Q: What is the target, and where is its site?

A: It is a TfoX/Sxy family protein from an unclassified Caulobacter. The site lies mainly on strands and loops that mix hydrophobic and charged residues. All structures and binding changes here are predicted, not measured.

Q: The target sequence is: MSVSDAFGERARDLLAVAPDLRFRKMFGEIGAYSGDLFFALVADEAVWLKTDDVNEADFVEAGVPLFVYGEKDGKPMSLRYRRLPDAAWDDEDEARRWIGLGLDAARRAKAGKAGKGKKKPVKVDLGPGPWDG

The starting binder, a nanobody numbered sequentially, is: QVQLVESGGGLVQAGGSLRLSCAASGFNSEPLSMYWYRQAPGKEREWVAAIDLLIPKIEYADSVKGRFTISRDNAKNTVYLQMNSLKPEDTAVYYCYVQAARDYWGQGTQVTVSA

In silico complex, binder last:
Amino acid sequence: MSVSDAFGERARDLLAVAPDLRFRKMFGEIGAYSGDLFFALVADEAVWLKTDDVNEADFVEAGVPLFVYGEKDGKPMSLRYRRLPDAAWDDEDEARRWIGLGLDAARRAKAGKAGKGKKKPVKVDLGPGPWDG
Amino acid sequence: QVQLVESGGGLVQAGGSLRLSCAASGFNSEPLSMYWYRQAPGKEREWVAAIDLLIPKIEYADSVKGRFTISRDNAKNTVYLQMNSLKPEDTAVYYCYVQAARDYWGQGTQVTVSA
């Protein structure tokens, strides 16, 4: 997967509603932080926002897909990120709303607090990263 | 306070093996990737191996492919570099580098490969 320079610049402009935005280029994707909060990915010519049990229903209602990066043992491998709805690209209020939902999920994750959210959907097994505990 | 602690360096004869460790703690943000870099005397620092901690991918510099293997142990928050078939050209200080919201470097561990 990859990110063109042009799309990366569009994504930076859109994501700039987040305070203290930092991009970190990785193997073919960009990770986005707001301060210490990892809240978004830029990959596959799209922006993907962090979701959790609290905010996922909004993204499901908007009909946007879960981020899938590969396959293991016949199963898709995914991260708990969902695509930014198209409306956000044309409407600053929509952009702030959706990015805010991603930032809120990142804040909850950092606090170690699981907000009372909707029951988790059946999901692809991802497992935690080495630093998530 | 973020800490990266490399260990496992030492003196070894050509053809030998060493296993380096990088133990990480104290992060305030999710780390996204980890690299092993090395710097030989009088040379610029160069990357050796890298692991994407978010989307599992591993890459190696051409000079070490087939000889070095990067791996991780999630339970210990540790990344390893298994170095086999060592050559005198592999002599360097090896550094752990972790990319998160900020860039973090370890202090390095010396690897010396004698002829």

How do they meet?

A: CDR1 lies against target Met26, Tyr33 and Phe38, CDR2 against target Phe27 and Tyr69, and CDR3 along target Arg22 to Lys25.

Q: Assume Asp52Met/Ile58Thr/Gln99Met is introduced. Is binding predicted to drop?

A: No, it's predicted to rise. Asp52 sits near target Glu29, so Met52 plausibly relieves repulsion while adding contact with target Met26. Met99 trades a hydrogen bond for packing along target Arg24, Lys25 and Met26. Thr58 makes no steady contact. This candidate becomes the template, the best design so far and the base for further substitutions.

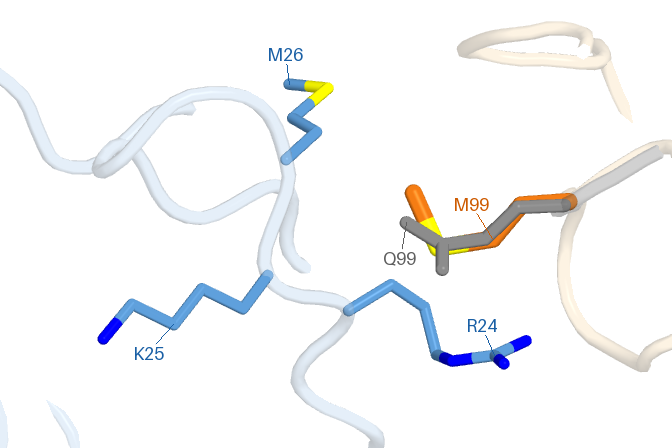
Gln99Met, with the old side chain gray, the new one orange, and target Arg24, Lys25 and Met26 blue. Throughout, dashed lines are the polar contacts of just the one model drawn; the discussion ignores those that don't recur across predictions.

Q: How does Ser29Asp/Ala50Val/Ile55Gly affect recognition of the target?

A: Predicted recognition suffers badly, and no reliable pose emerges. Asp29 may repel target Asp36, while Gly55 removes the side chain resting on target Tyr69 and Leu79. The template stays.

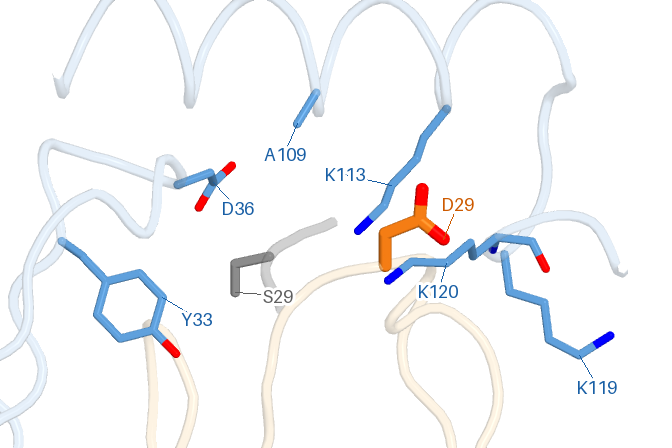
Ser29Asp overlaid on the template's pose, near target Tyr33 and Asp36.

Q: Does the Ser29Val/Ile51Val/Thr58Ser candidate lose affinity?

A: Yes, much predicted affinity is lost, so it is dropped. Val29 keeps target Asp36 but loses Tyr33. The binder shifts, bringing Val51 and Ser58 against target Trp131 and breaking Asn28's backbone hydrogen bond to target Lys110.

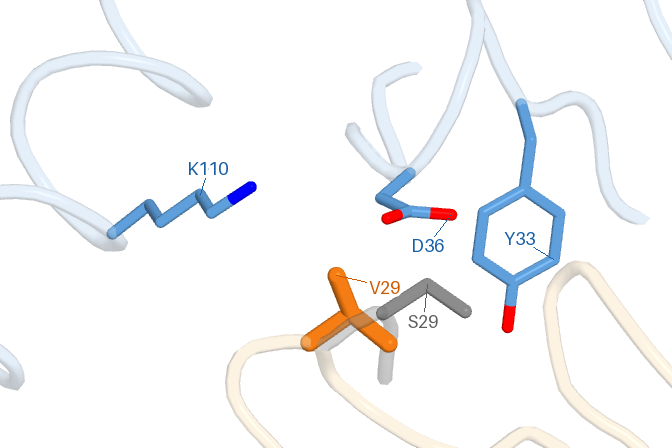
Ser29Val beside target Tyr33, Asp36 and Lys110.

Q: Predict the direction in which Ser29Phe/Pro56Met/Asp103Thr shifts affinity.

A: Downward; predicted affinity drops steeply, with no dependable pose. Thr103 cannot keep the salt bridge to target Arg24, and Phe29 may crowd target Tyr33 and Asp36. The template is unchanged.

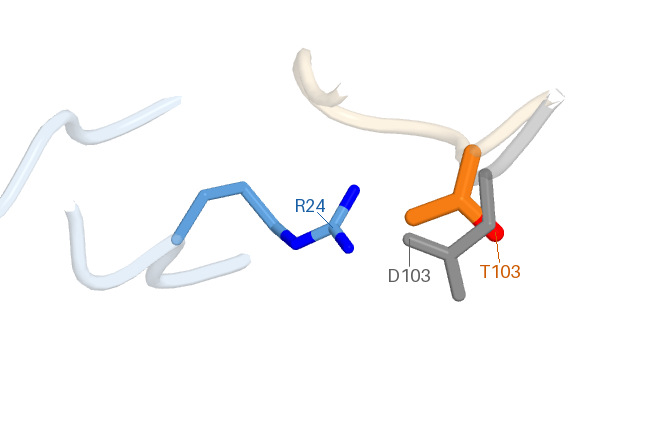
Asp103Thr overlaid on the template's pose, near target Arg24.

Q: Assume Asn28Thr/Ser33Gly is introduced. Is binding predicted to drop?

A: No, it's predicted to rise. Thr28 keeps the backbone hydrogen bond to target Lys110 and adds a hydrogen bond to target Asp36. Gly33, like serine, only grazes target Met26, but may let the loop resettle: binder Leu32 gains a backbone hydrogen bond to target Tyr33, and binder Tyr35 reaches target Met26. This becomes the template.

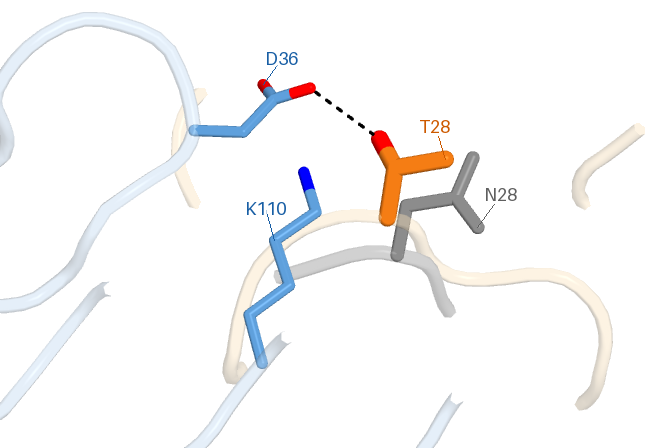
Asn28Thr beside target Asp36 and Lys110.

Q: What does Gly26Tyr/Tyr97Phe/Asp103Trp do to recognition?

A: Predicted recognition suffers greatly, and the binder's placement is uncertain. Binder Gly26 and Tyr97 have little or no target contact, so losing Asp103's salt bridge to target Arg24 is the readiest explanation. The template stands.

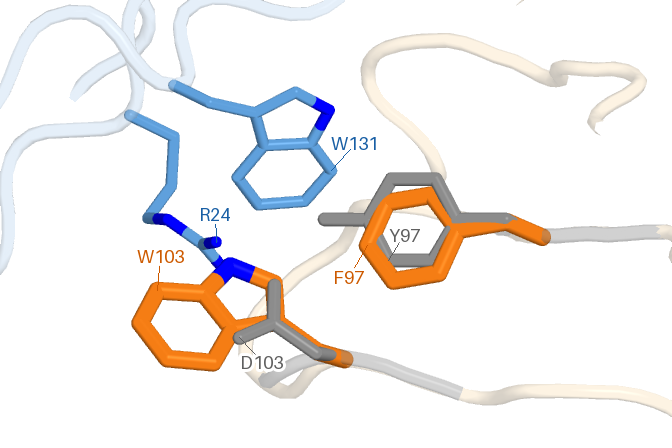
Asp103Trp/Tyr97Phe overlaid on the template's pose, with target Arg24 and Trp131.

Q: Does the Ala50Gly/Glu59Leu/Tyr97Ser candidate lose affinity?

A: Yes, predicted affinity is lost, and it is set aside. Leu59 still meets target Phe27, but Gly50 lacks the methyl group that rests on that ring. Ser97 loses a faint contact with target Arg24, and binder Arg102 loses its backbone hydrogen bond there.

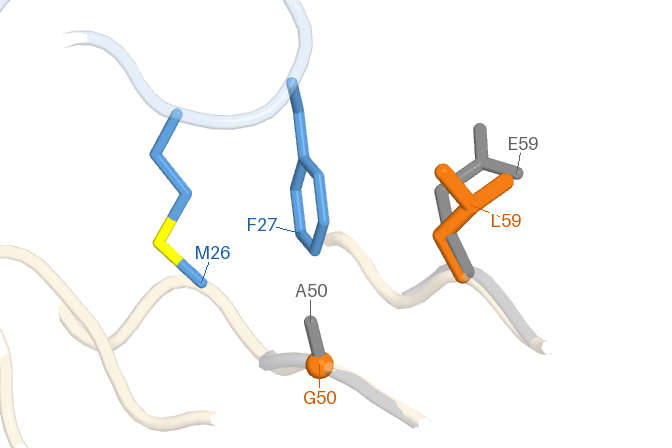
Ala50Gly/Glu59Leu by target Met26 and Phe27, with the template overlaid on the new pose.

Q: Which way does Leu32Tyr/Pro56Leu shift affinity?

A: Sharply downward in the prediction, without a trustworthy pose. Leu32 nestles among target Arg24, Met26 and Phe38, where burying a hydroxyl could be costly. Leu56 may also disturb proline's contact with target Tyr69. Neither is kept.

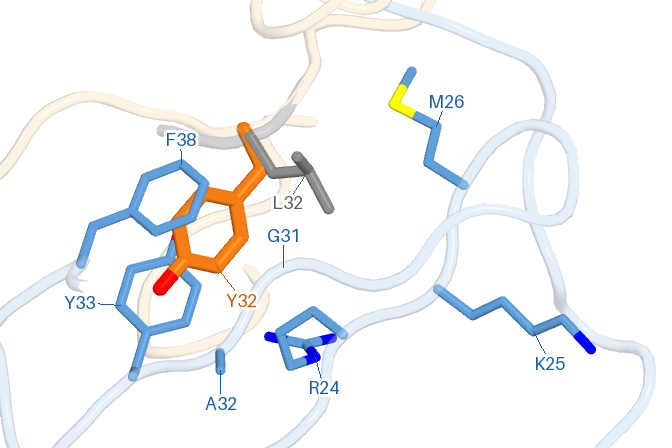
Leu32Tyr overlaid on the template's pose, among target Arg24, Met26, Tyr33 and Phe38.

Q: Assume Ile51Phe/Leu53Gly is introduced. Is binding predicted to drop?

A: Yes, it's predicted to drop a long way, so the template stays. Both original residues only brush the target, and neither replacement makes steady contact. The effect may be indirect: the binder moves, and its Thr28 loses hydrogen bonds to target Asp36 and Lys110.

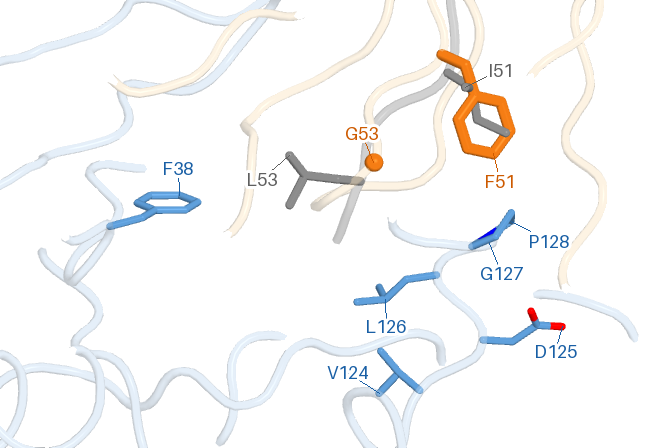
Ile51Phe/Leu53Gly with target Phe38 and Leu126.

Q: I wonder how Gly33Arg/Met52Leu/Ile55Tyr affects recognition.

A: Predicted recognition suffers severely, leaving no reliable pose. Arg33 may crowd target Met26, Leu52 may fit target Met26 and Phe27 less well, and Tyr55 may be too bulky beside target Tyr69 and Leu79. None carries forward.

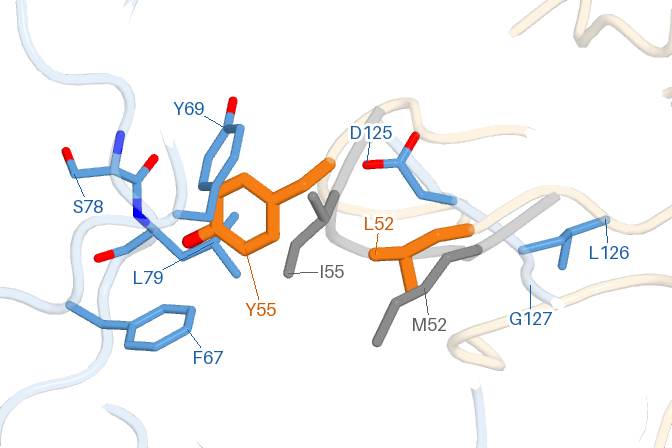
Ile55Tyr/Met52Leu overlaid on the template's pose, with target Phe67, Tyr69 and Leu79.

Q: Does the Met52Leu/Leu53Ser/Met99Gln candidate lose affinity?

A: Yes, the predicted loss is large, and it is discarded. Leu52 holds target Phe27 but loses Met26, while Gln99 swaps packing on target Arg24 for a hydrogen bond to the Lys25 backbone. In the altered pose, binder Tyr35 also leaves target Met26, suggesting that covering this methionine matters.

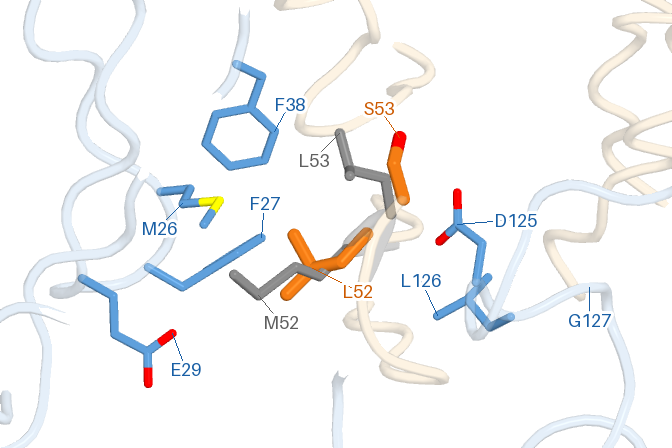
Met52Leu/Leu53Ser with target Met26, Phe27 and Leu126.

Q: Predict the direction in which Met34Trp/Ile55Leu/Ala101Asn shifts affinity.

A: Downward; affinity is expected to drop. Asn101 adds hydrogen bonds to target Gly35 and Asp36, but Leu55 exchanges hydrophobic target Leu79 for charged Glu29, and Trp34 finds no steady partner. The binder shifts, and its Leu32 loses the backbone bond to target Tyr33. The template remains.

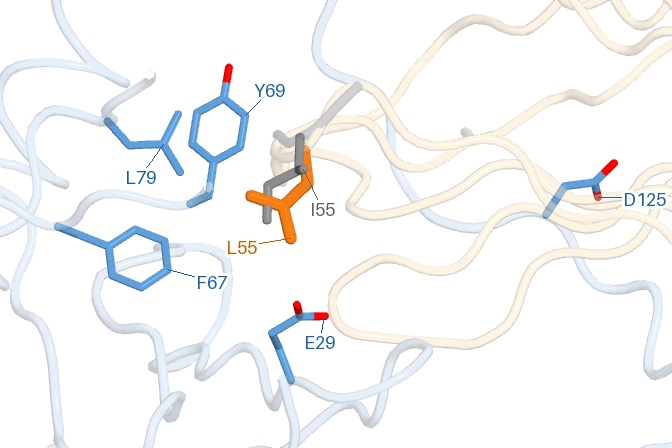
Ile55Leu among target Glu29, Tyr69 and Leu79.

Q: Assume Gly33Ser/Met52Leu/Leu53Ala is introduced. Is binding predicted to drop?

A: Yes, it's predicted to drop heavily, with no convincing pose. Branched leucine may follow target Met26 and Phe27 less closely than flexible methionine, though the other substitutions could contribute. The template stays.

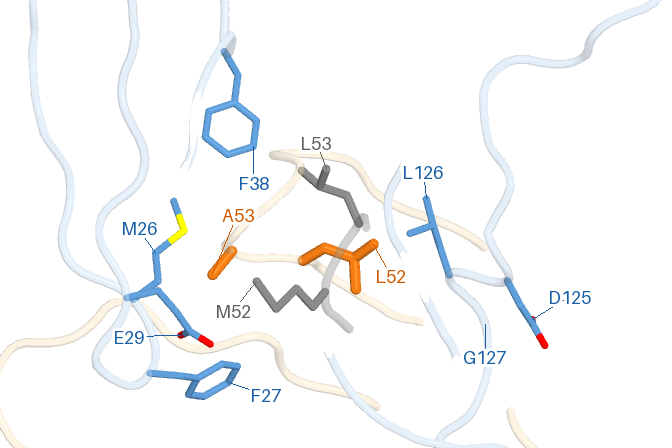
Met52Leu/Leu53Ala with target Met26, Phe27 and Leu126.

Q: How does recognition respond to Thr28Asn/Met52Val/Ala101Tyr?

A: Predicted recognition suffers greatly, so these are not kept. The shorter Val52 loses target Phe27, and Tyr101's backbone bond goes to target Arg22 instead of Arg24. Asn28 still bonds to target Asp36, but the binder moves and its Ser29 leaves target Tyr33 and Asp36.

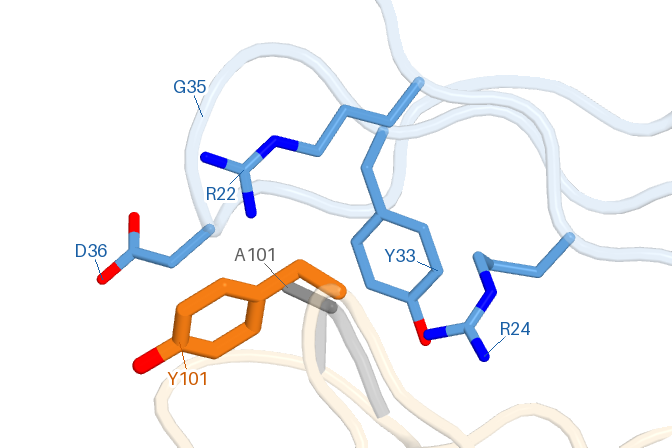
Ala101Tyr near target Arg22, Arg24, Tyr33 and Asp36.

Q: Does the Gly33Lys/Leu53Tyr/Ala100Leu candidate lose affinity?

A: Yes, predicted affinity falls sharply, and no pose is dependable. All three residues grow, possibly crowding target Met26 or disturbing binder Ala100's backbone bond to target Arg24. The template holds.

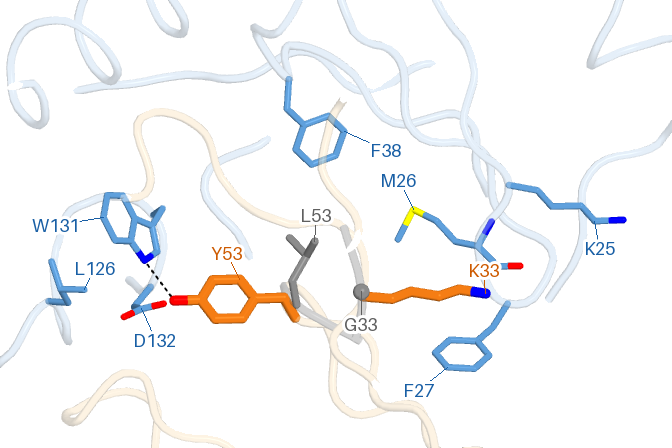
Gly33Lys/Leu53Tyr with target Met26, Phe27 and Leu126.

Q: Which way does Leu53Glu/Asp103Phe shift affinity?

A: Far downward in the prediction, with the placement unresolved. Phe103 cannot form the salt bridge to target Arg24, and Glu53 puts a charge where leucine skims target Leu126. Neither is retained.

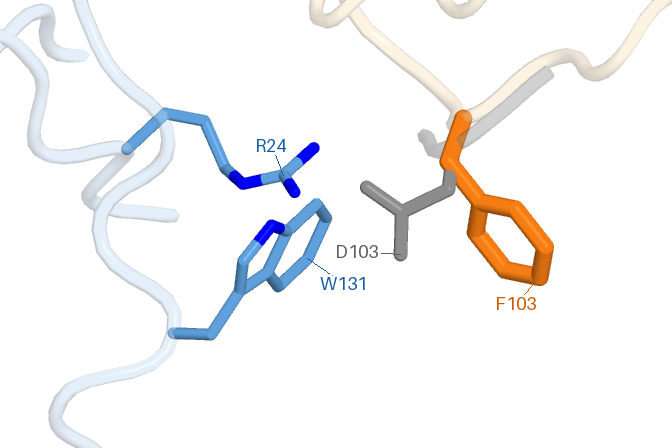
Asp103Phe overlaid on the template's pose, with target Arg24 and Trp131.

Q: Assume Pro31Ile/Leu32Phe/Pro56Gly is introduced. Is binding predicted to drop?

A: No, it's predicted to rise. Phe32 keeps leucine's contacts and adds target Lys25, Ile30 and Gly31, suggesting that a nonpolar ring fills the space better. Ile31 makes little contact, and Gly56 lets go of target Tyr69. As the binder resettles, its Thr28 loses its hydrogen bonds, while its Ser29 gains one to the target Phe38 backbone. This becomes the template.

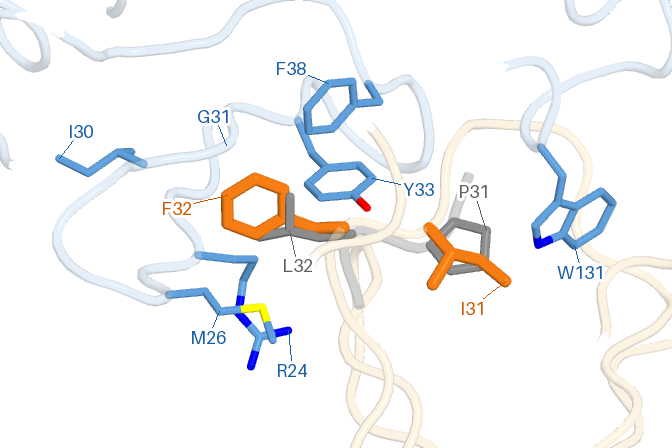
Leu32Phe/Pro31Ile among target Arg24, Met26, Ile30, Gly31 and Phe38.

Q: What is the effect of Phe32Leu/Met52Asn/Met99Gly on recognition?

A: Predicted recognition suffers, so the template stays. Leu32 loses target Ile30, Gly31 and Phe38 and the backbone bond to Tyr33. Asn52 still meets target Met26 and Phe27, but Gly99 hardly reaches target Arg24. New hydrogen bonds elsewhere apparently do not compensate.

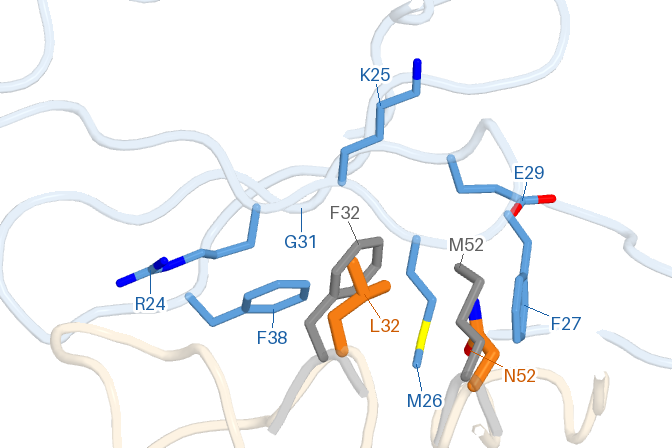
Phe32Leu/Met52Asn among target Arg24, Met26, Phe27 and Phe38.

Q: Which design is best overall?

A: The one carrying Asn28Thr/Pro31Ile/Leu32Phe/Ser33Gly/Asp52Met/Pro56Gly/Ile58Thr/Gln99Met. It is predicted to bind far better than the start, with a confidently modelled interface. Its sequence is: QVQLVESGGGLVQAGGSLRLSCAASGFTSEIFGMYWYRQAPGKEREWVAAIMLLIGKTEYADSVKGRFTISRDNAKNTVYLQMNSLKPEDTAVYYCYVMAARDYWGQGTQVTVSA

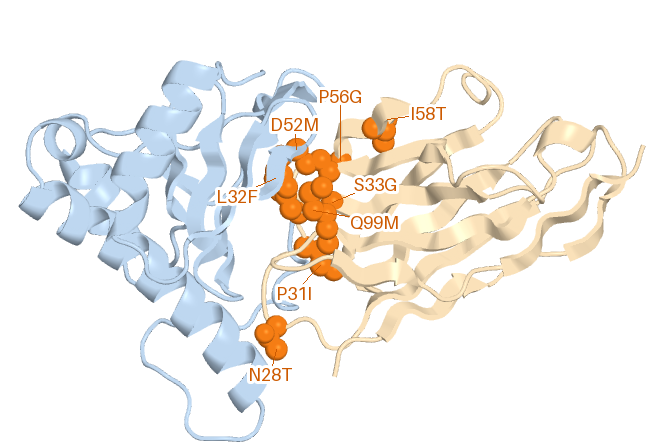
The final complex, with the target pale blue, the binder pale orange, and side chains that differ from the start as orange spheres.

Q: What does this target want from a binder?

A: Substitutions come in groups, so individual roles are inferred. The predictions favor hydrophobic cover over target Met26, Phe27 and Phe38, supplied by binder Phe32, Tyr35, Ala50, Met52 and Leu54, with binder Ile55 against target Tyr69 and Leu79. At target Arg24, they favor packing from binder Met99, backbone bonds from Ala100 and Ala101, and an acidic side chain at 103. They also favor small binder residues, serine at 29 and glycine at 33.

Candidates fare worse in the predictions when they remove Asp103's charge, put branched side chains at 52, or replace Ser29 or Ile55. The same goes for replacing binder Leu53, although its sparse contacts do not explain why.